Notes on a nanobody against a TIGR04076 family protein

The target is a TIGR04076 family protein from an archaeon.

Target sequence: MDMAKYKVTIEVIDILGEGNCSMEQKVGDSYSYPEDRGKMCPSSFYVLYPWIMVMLSGGSFTEEGDGSDFMTTGCPDYLHQVVYRISRREVDE

Starting nanobody, numbered sequentially along the chain shown: DVQLQASGGGSVQAGGSLRLSCVASQNLSSNWVLGWYRQVPGSQRERVALIFKDTPYYAGSVEGRFTISRDNAKNSIYLQMNNLKPEDSAVYYCRANYGEEYWGQGTQVTVSS

Predicted structure:
């Protein structure tokens, strides 16, 4: 039984409220898991990690996603909320 | 590709109300950042109101007077504008963002003293 292998990408797509992120993230910033571990805001990574693990294991977020290979969520700072798009791509070994 | 059609603009006296509508060519889930921007000629386009995961975000100049909402069954975003002031006069644009941005064509709002 072959298990699909995935790459997970996290992209900053918007910053809400006043528009500035205290961690100097900006719209268009992109991170690959696991290669870019430690490069994004630690609080954001904490809340994103469970979603990353579901993506890596081939799961989906029928309640949060569109039944597809991506979803969006925000960082814990709801006053300057950074919006992330988390996506996966099946890759060859 | 998402197409957005904005409407509901017009002329109104200060203190009046208008409701803007924006219809999308496809269903937009709560995963989209949706909102309204406005622009006065010669100035940068500015944020007015956004909605993400059913949480609204407003510019300070409109908070308490404007209400953003969405109706998923009609693929629509609304901006209820109350207690309008002359400084609210602008072209209002709806926007939908899911990593790629899509903009409506704009609708003119004119508030006279």
């Amino acid at each position: 039984m072959d298990m699909a292998k995935y790459k997970v990408t996290i992209e900053v797509i918007d910053i809400l409220g006043e528009g500035n992120c205290s961690m100097e993230q900006k719209v268009g910033d992109s991170y690959s898991y696991p290669e870019d571990r430690g490069k994004m805001c630690p609080s954001s990574f904490y809340v994103l990690y469970p979603w990353i693990m579901v993506m890596l294991s081939g799961g989906s977020f029928t309640e949060e996603g569109d039944g597809s290979d991506f979803m969006t969520t925000g960082c814990p700072d709801y006053l300057h909320q950074v919006v992330y798009r988390i996506s996966r791509r099946e890759v060859d070994e | 590709d998402v197409q957005l059609q904005a409407s509901g603009g017009g002329s109104v006296q200060a203190g009046g109300s208008l409701r803007l509508s924006c219809v999308a060519s496809q269903n937009l889930s709560s995963n989209w950042v949706l909102g309204w921007y406005r622009q006065v000629p010669g100035s940068q386009r500015e944020r007015v109101a956004l909605i993400f995961k059913d949480t609204p975000y407003y510019a300070g100049s409109v908070e308490g007077r404007f209400t953003i909402s969405r109706d998923n069954a009609k693929n629509s975003i609304y901006l209820q504008m109350n207690n309008l002031k002359p400084e609210d006069s602008a072209v209002y644009y709806c926007r939908a963002n899911y990593g790629e941005e899509y903009w409506g064509q704009g609708t003119q709002v004119t508030v006279s003293s």

Structures and outcomes here are all computed, not measured: each verdict is a prediction that rests on how a modelled interface scores.

1. Round 1 makes two substitutions in CDR1 of the starting design, S29L and V33K. In the incumbent, S29 hydrogen-bonds to D66 in a target loop, while V33 packs against the target's strand residues D14 and V83. The pair is predicted to destabilize the complex strongly, and the starting design remains the incumbent. The model finds no reliable placement for either new side chain, so there are no new contacts to read. One possible reason is that K33 brings a long, charged chain to a spot held by a small nonpolar one, but S29L changes at the same time and the blame cannot be divided.

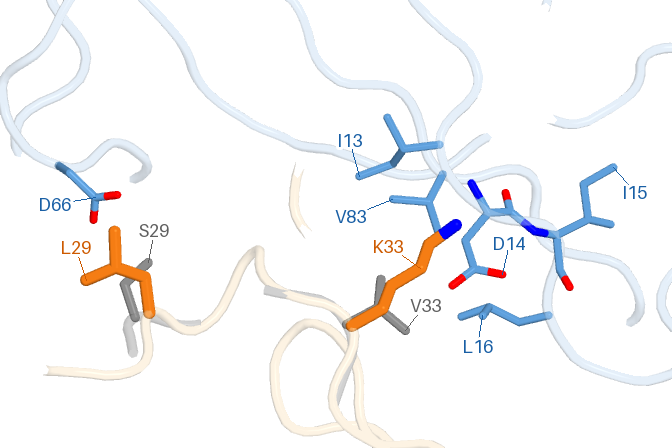
Close-up of S29L and V33K laid onto the earlier design's pose, with old side chains gray, new ones orange and target residues, including D14, D66 and V83, blue. The close-ups each come from a single predicted structure, whose polar contacts are dashed; the discussion ignores those that don't recur across predictions.

2. Round 2 combines S29R in CDR1 with F52L in CDR2. S29 again starts with its hydrogen bond to the target's D66. F52 lies across a largely nonpolar patch of the target, packing on L16, T72, T73 and V83. Together the substitutions are computed to be unfavorable, and the incumbent stays. R29 makes only marginal contact with D66, and L52 keeps just L16. Nearby, N31 and K53 lose hydrogen bonds to T72, and Y98 no longer packs on it. Leucine is smaller than phenylalanine and has no aromatic ring, which may explain the thinner packing, though R29 could share the responsibility.

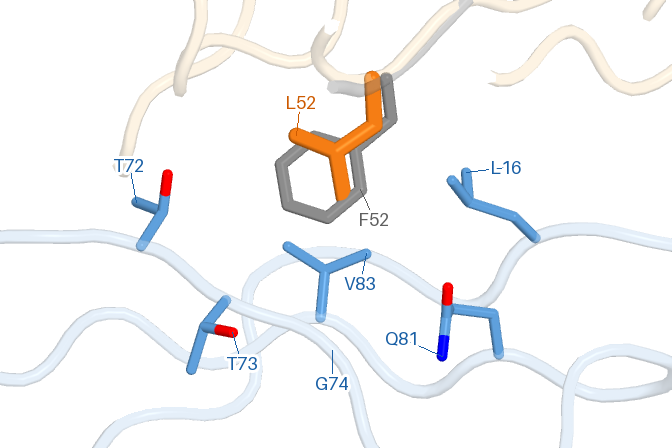
Close-up of F52L, with the target's L16, T72, T73 and V83 among the residues drawn.

3. Round 3 tests Y57N in CDR2. Y57 packs on the target's L16 and hydrogen-bonds to Q81. Predicted affinity hardly moves, so the substitution is not carried forward. N57 still packs on L16, and its side chain now hydrogen-bonds to the backbone of G17 in the same target loop. One polar contact seems to have been exchanged for another, which would fit the flat result.

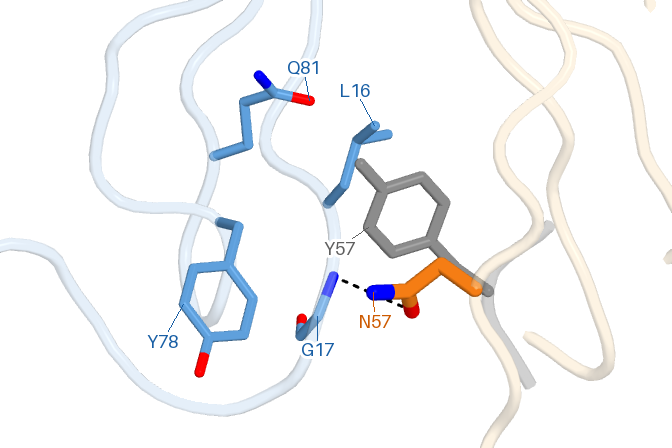
Close-up of Y57N beside the target's L16, G17, Y78 and Q81.

4. Round 4 returns to the same tyrosine with Y57F, which keeps the aromatic ring but removes the hydroxyl that could hydrogen-bond to the target's Q81. Again the computed change is negligible, and the incumbent stands. F57 does little more than graze G17, losing both the packing on L16 and the bond to Q81. Contacts alone would suggest a penalty, so they do not explain this result.

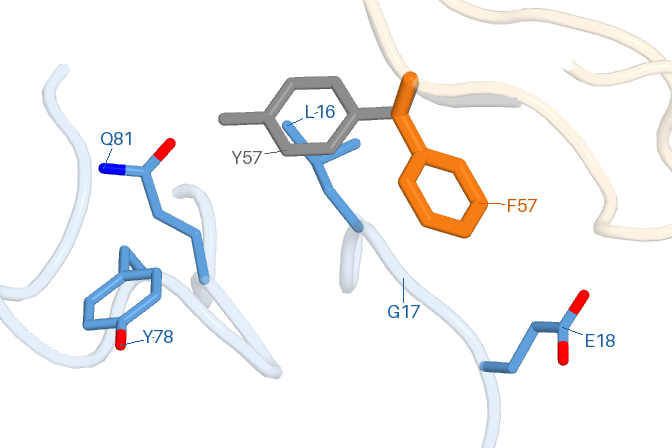
Close-up of Y57F, with the target's L16, G17, E18, Y78 and Q81 drawn.

5. Round 5 pairs N31R in CDR1 with Y98H in CDR3. N31 hydrogen-bonds to the target's T72 through both its backbone and its side chain. Y98 hydrogen-bonds to D66, packs on F70 and T72, and makes a backbone hydrogen bond to R85. The double substitution is predicted to stabilize the complex, by a plain margin, and becomes the new incumbent. R31 forms a salt bridge with D66, packs on E64, G65 and D66, and keeps its hydrogen bonding at T72. H98 retains all of Y98's contacts and also packs on D66. S29 now reaches G65 and V33 reaches L16, while F52 and K53 each lose a contact with T72, and Y57 loses its bond to Q81. A positive charge next to acidic D66 and E64 is a plausible help, but this round cannot separate the two substitutions.

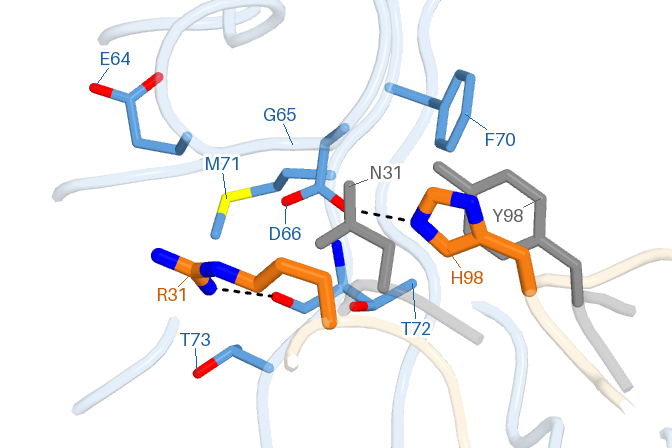
Close-up of N31R and Y98H, with the target's E64, D66, F70 and T72 among the residues drawn.

6. Round 6 reverses half of that change with R31N, leaving H98 in place. What is at stake is R31's salt bridge with the target's D66, its packing on E64, G65 and D66, and its bonds to T72. The complex is predicted to be about as stable as before, and the incumbent keeps R31. N31 hydrogen-bonds to D66 and to the backbone of E64, packs on D66, and keeps its own backbone bond to T72. Elsewhere, F52 gains packing on G74 and H98 a hydrogen bond to T72. Polar contacts may stand in for the lost charge. Since the variant with H98 alone does about as well as the pair, Y98H probably accounts for much of the previous gain.

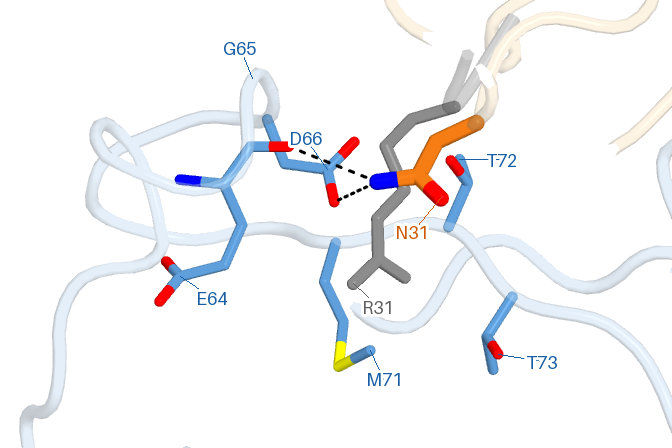
Close-up of R31N, with the target's E64, G65, D66 and T72 among the residues drawn.

7. Round 7 substitutes G99R in CDR3. G99 has no side chain to offer and only skims the target's I13 and R85. The change is computed to be favorable, again plainly so, and this variant takes over as the incumbent. R99 forms a salt bridge with D69 in a target loop, packs on F70 and makes a backbone hydrogen bond to R85. T55 also gains packing on Y78, while S29 stops packing on G65. With only one substitution made, the gain belongs to G99R, and the likeliest reason is the new pairing of opposite charges with D69.

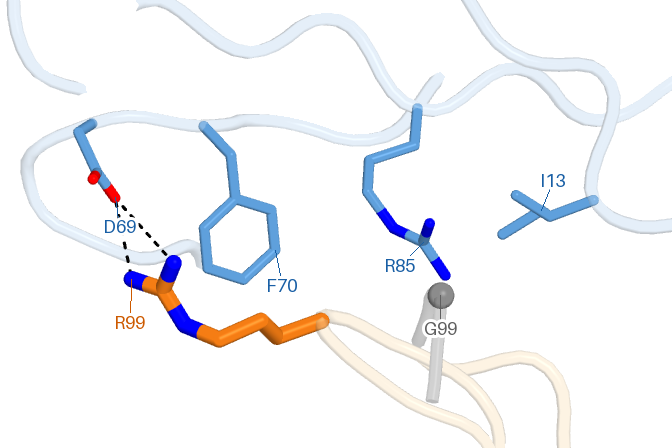
Close-up of G99R, with the target's I13, D69, F70 and R85 drawn.

8. Round 8 tries T55N in CDR2, where T55 packs on the target's Y78. There is no meaningful change in predicted affinity, and T55 stays in the incumbent. N55 packs on the same tyrosine, and S29 regains its packing on G65. Replacing one small polar residue with another probably alters little here.

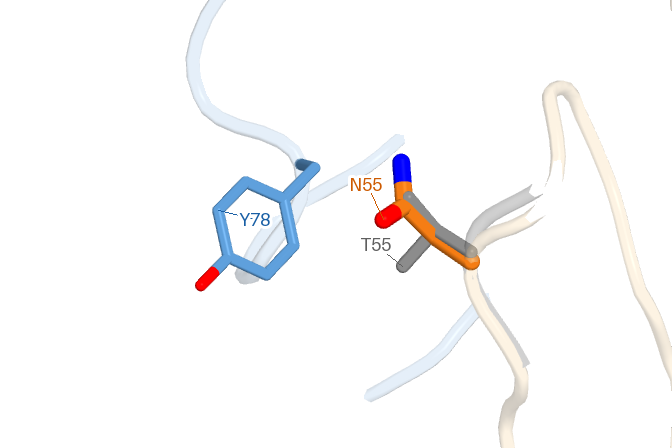
Close-up of T55N beside the target's Y78.

9. Round 9 places a charge elsewhere in CDR1 with S30R. S30 has no steady contact with the target. The prediction is neutral, and the incumbent is unchanged. R30 finds no steady partner either, and the only shift is S29 packing on G65 once more. An added positive charge seems to contribute little when no target residue meets it.

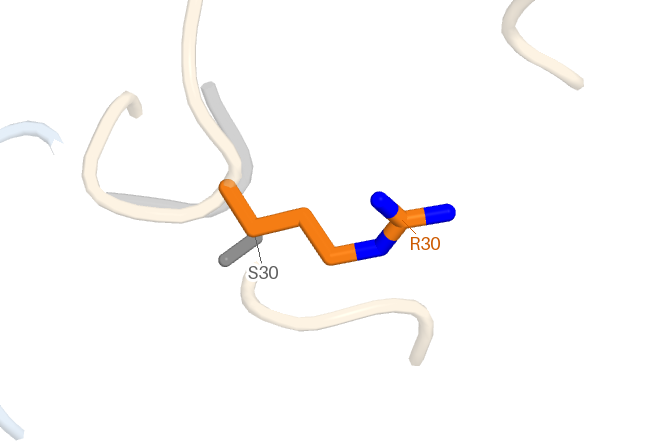
Close-up of S30R, where no target residue is close enough to be drawn.

10. Round 10 substitutes H98R in CDR3. H98 hydrogen-bonds to the target's D66, packs on D66, F70 and T72, and makes a backbone hydrogen bond to R85. This arginine is predicted to destabilize the complex, and H98 is retained. R98 keeps the packing on F70 and T72 and the backbone bond, but loses both contacts with D66. R31 also gives up its packing on E64, G65 and D66. New contacts from R31 and K53 to T73, and from F52 to G74, do not make up the difference. Losing the hydrogen bond to D66 is a likely part of the cause.

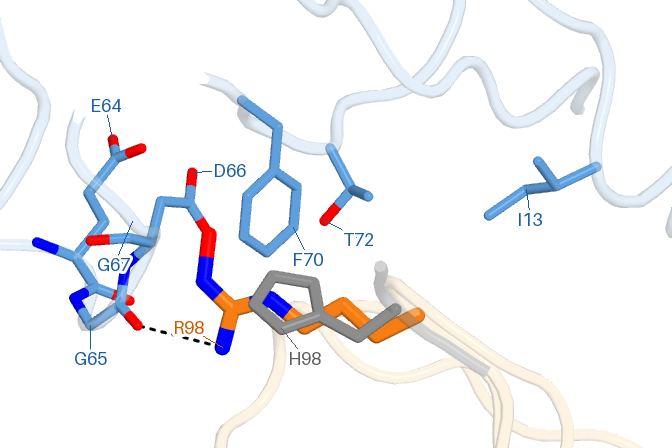
Close-up of H98R, with the target's E64, D66, F70 and T72 among the residues drawn.

11. Round 11 joins R31N in CDR1 to R95K in CDR3. R31 has the D66 and T72 contacts described earlier, and R95 forms a salt bridge with the target's D14. The combination is computed to be unfavorable, so neither substitution is kept. N31 again hydrogen-bonds to D66 and the backbone of E64, and K95 still forms the salt bridge with D14. However, N97 loses its hydrogen bonds to D14 and to the backbone of I13, and T55 loses Y78. R31N was nearly neutral before R99 was present, which points suspicion at R95K, but this pair alone cannot settle it.

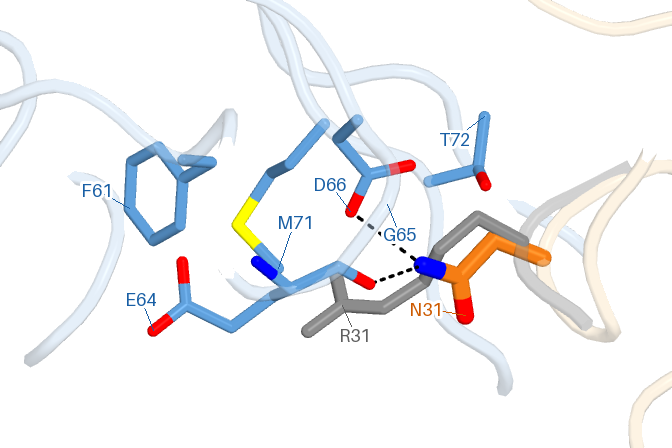
Close-up of R31N, with the target's E64, G65, D66 and T72 among the residues drawn.

12. Round 12 makes R95K by itself, again at the residue paired with the target's D14. Predicted affinity decreases, and R95 stays. K95 keeps the salt bridge, yet N97 loses its hydrogen bond to D14, and Y57 loses its packing on Q81 and its bond to the backbone of Y78. S29 and F52 pick up packing on G65 and T72. Positive charge at this position appears necessary at most, not sufficient; arginine may also help to keep its neighbors in place.

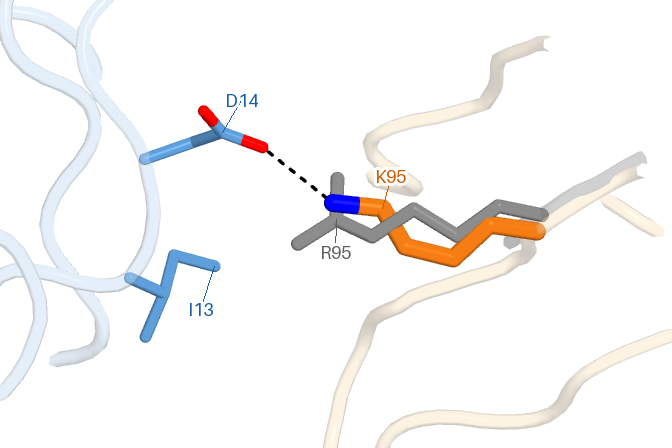
Close-up of R95K beside the target's I13 and D14.

13. Round 13 tests F52M in CDR2. In the current incumbent, F52 packs on the target's L16, T73, Q81 and V83. The substitution is predicted to be strongly destabilizing, and F52 is kept. No dependable pose emerges, so M52 cannot be assigned any contacts. Methionine is nonpolar but not aromatic, which suggests that the ring matters here as well as the greasiness.

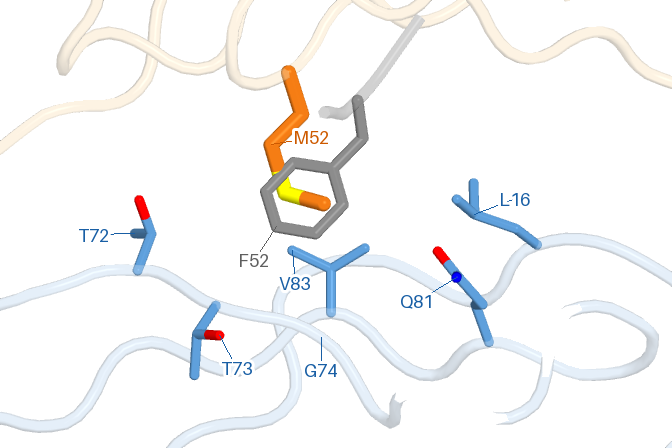
Close-up of F52M, with the target's L16, T73, Q81 and V83 among the residues drawn.

14. Round 14 substitutes V33R in CDR1, where V33 packs on the target's D14, L16 and V83. The computed effect is unfavorable by a large margin, and valine remains in the incumbent. Once more the model cannot place the variant with confidence. Despite D14 nearby, a bulky charged side chain probably does not suit a site otherwise lined by L16 and V83.

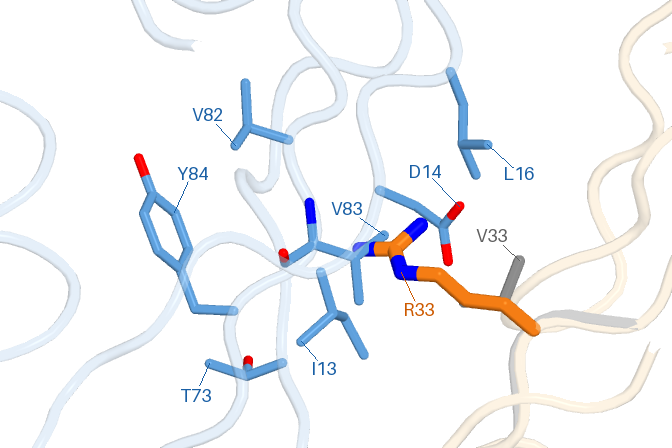
Close-up of V33R laid onto the earlier design's pose, with the target's D14, L16 and V83 among the residues drawn.

15. Round 15 combines R31K in CDR1 with Y57N in CDR2. R31 pairs with the target's D66, while Y57 now packs on L16, G17 and Q81 and hydrogen-bonds to the backbone of Y78. The complex is predicted to be neither clearly better nor clearly worse, and the incumbent holds. K31 keeps the salt bridge with D66 and both hydrogen bonds to T72, losing only the packing on E64. N57 packs on L16 and bonds to the backbone of G17. Around them, S29 gains G65 and F52 swaps L16 for T72, while R47 loses its bond to I15 and T55 its packing on Y78. Keeping the positive charge at 31 may help to hold the balance, though opposing effects could be hidden in the pair.

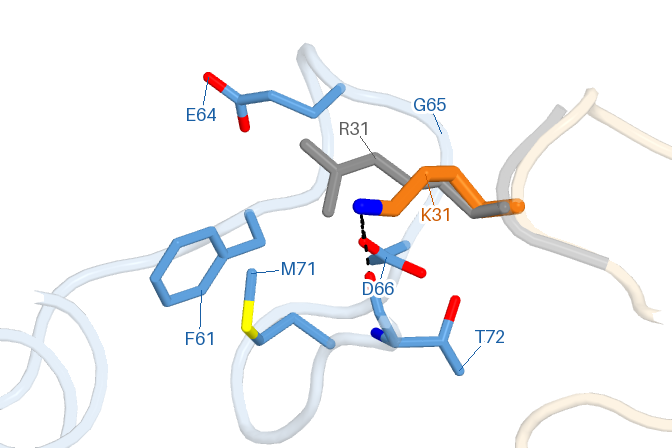
Close-up of R31K, with the target's E64, G65, D66 and T72 among the residues drawn.

16. Round 16 tries N97T in CDR3. N97's side chain hydrogen-bonds to the target's D14 and to the backbone of I13. The substitution is predicted to destabilize the complex, and N97 is retained. T97 has only slight contact with I13 and R85, although S29 gains packing on G65. Threonine is also polar, but it does not recover either hydrogen bond, and that loss probably explains the result.

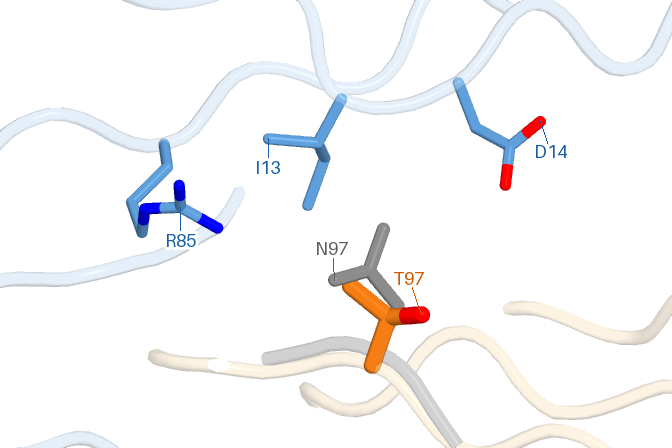
Close-up of N97T beside the target's I13, D14 and R85.

17. Round 17 substitutes H98F in CDR3, removing the side chain that hydrogen-bonds to the target's D66. Predicted affinity decreases sharply, and H98 stays in place. F98 packs on G65, D66, F70 and T72 and keeps the backbone bond to R85, so it is well packed. What it lacks is the hydrogen bond to D66, which a nonpolar ring cannot supply. R31 also loses packing on G65 and D66, and T55 loses Y78.

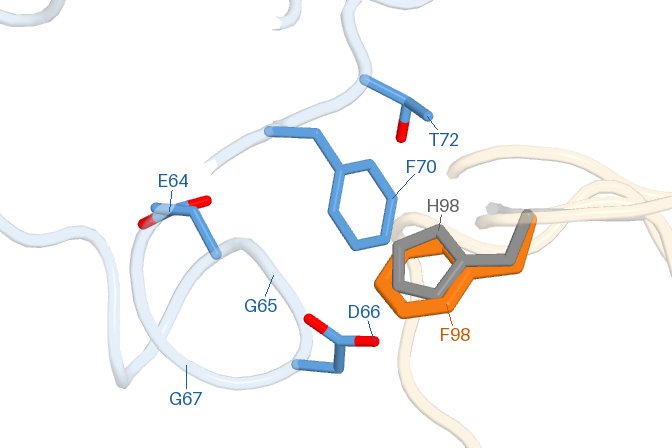
Close-up of H98F, with the target's G65, D66, F70 and T72 among the residues drawn.

The overall best is the incumbent set in round 7, which carries N31R, Y98H and G99R. It is predicted to bind far more strongly than the starting design, with a confident modelled interface.

Final sequence: DVQLQASGGGSVQAGGSLRLSCVASQNLSSRWVLGWYRQVPGSQRERVALIFKDTPYYAGSVEGRFTISRDNAKNSIYLQMNNLKPEDSAVYYCRANHREEYWGQGTQVTVSS

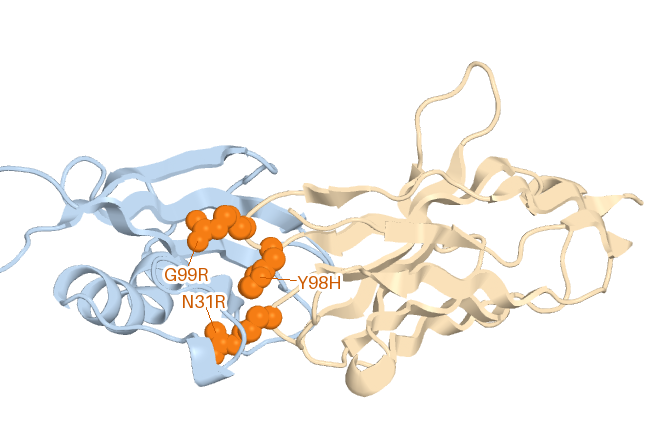
The whole final complex, with the target pale blue, the binder pale orange and the side chains that differ from the start shown as orange spheres.

What this target wants from a binder, as far as the predictions go, is a nonpolar center with well-matched polar and charged contacts around it. At the center, they favor a small nonpolar residue at 33 and an aromatic one at 52, facing the target's L16 and V83. Lysine (alongside S29L) and arginine at 33 both fare very badly, as does methionine at 52; leucine at 52 also does poorly, though alongside S29R.

In CDR3, the predictions favor R95 and N97 together around D14 and I13. Lysine at 95 keeps the charge but not the full network, and threonine at 97 loses its hydrogen bonds. Position 98 needs a side chain that can hydrogen-bond to D66 while packing on F70 and T72: histidine looks best, tyrosine serves in the starting design, and arginine and phenylalanine are disfavored. At 99, arginine is favored for its pairing with D69.

Other positions are more forgiving. At 31, arginine gives way to asparagine with little predicted cost when changed alone, and lysine is tolerated alongside Y57N. Position 57 accepts tyrosine, asparagine or phenylalanine, and 55 accepts threonine or asparagine. The main things to avoid are charge at 33, loss of the ring at 52, loss of the D66 hydrogen bond at 98, and the assumption that any positive charge will help: R30 meets no partner and brings no predicted gain.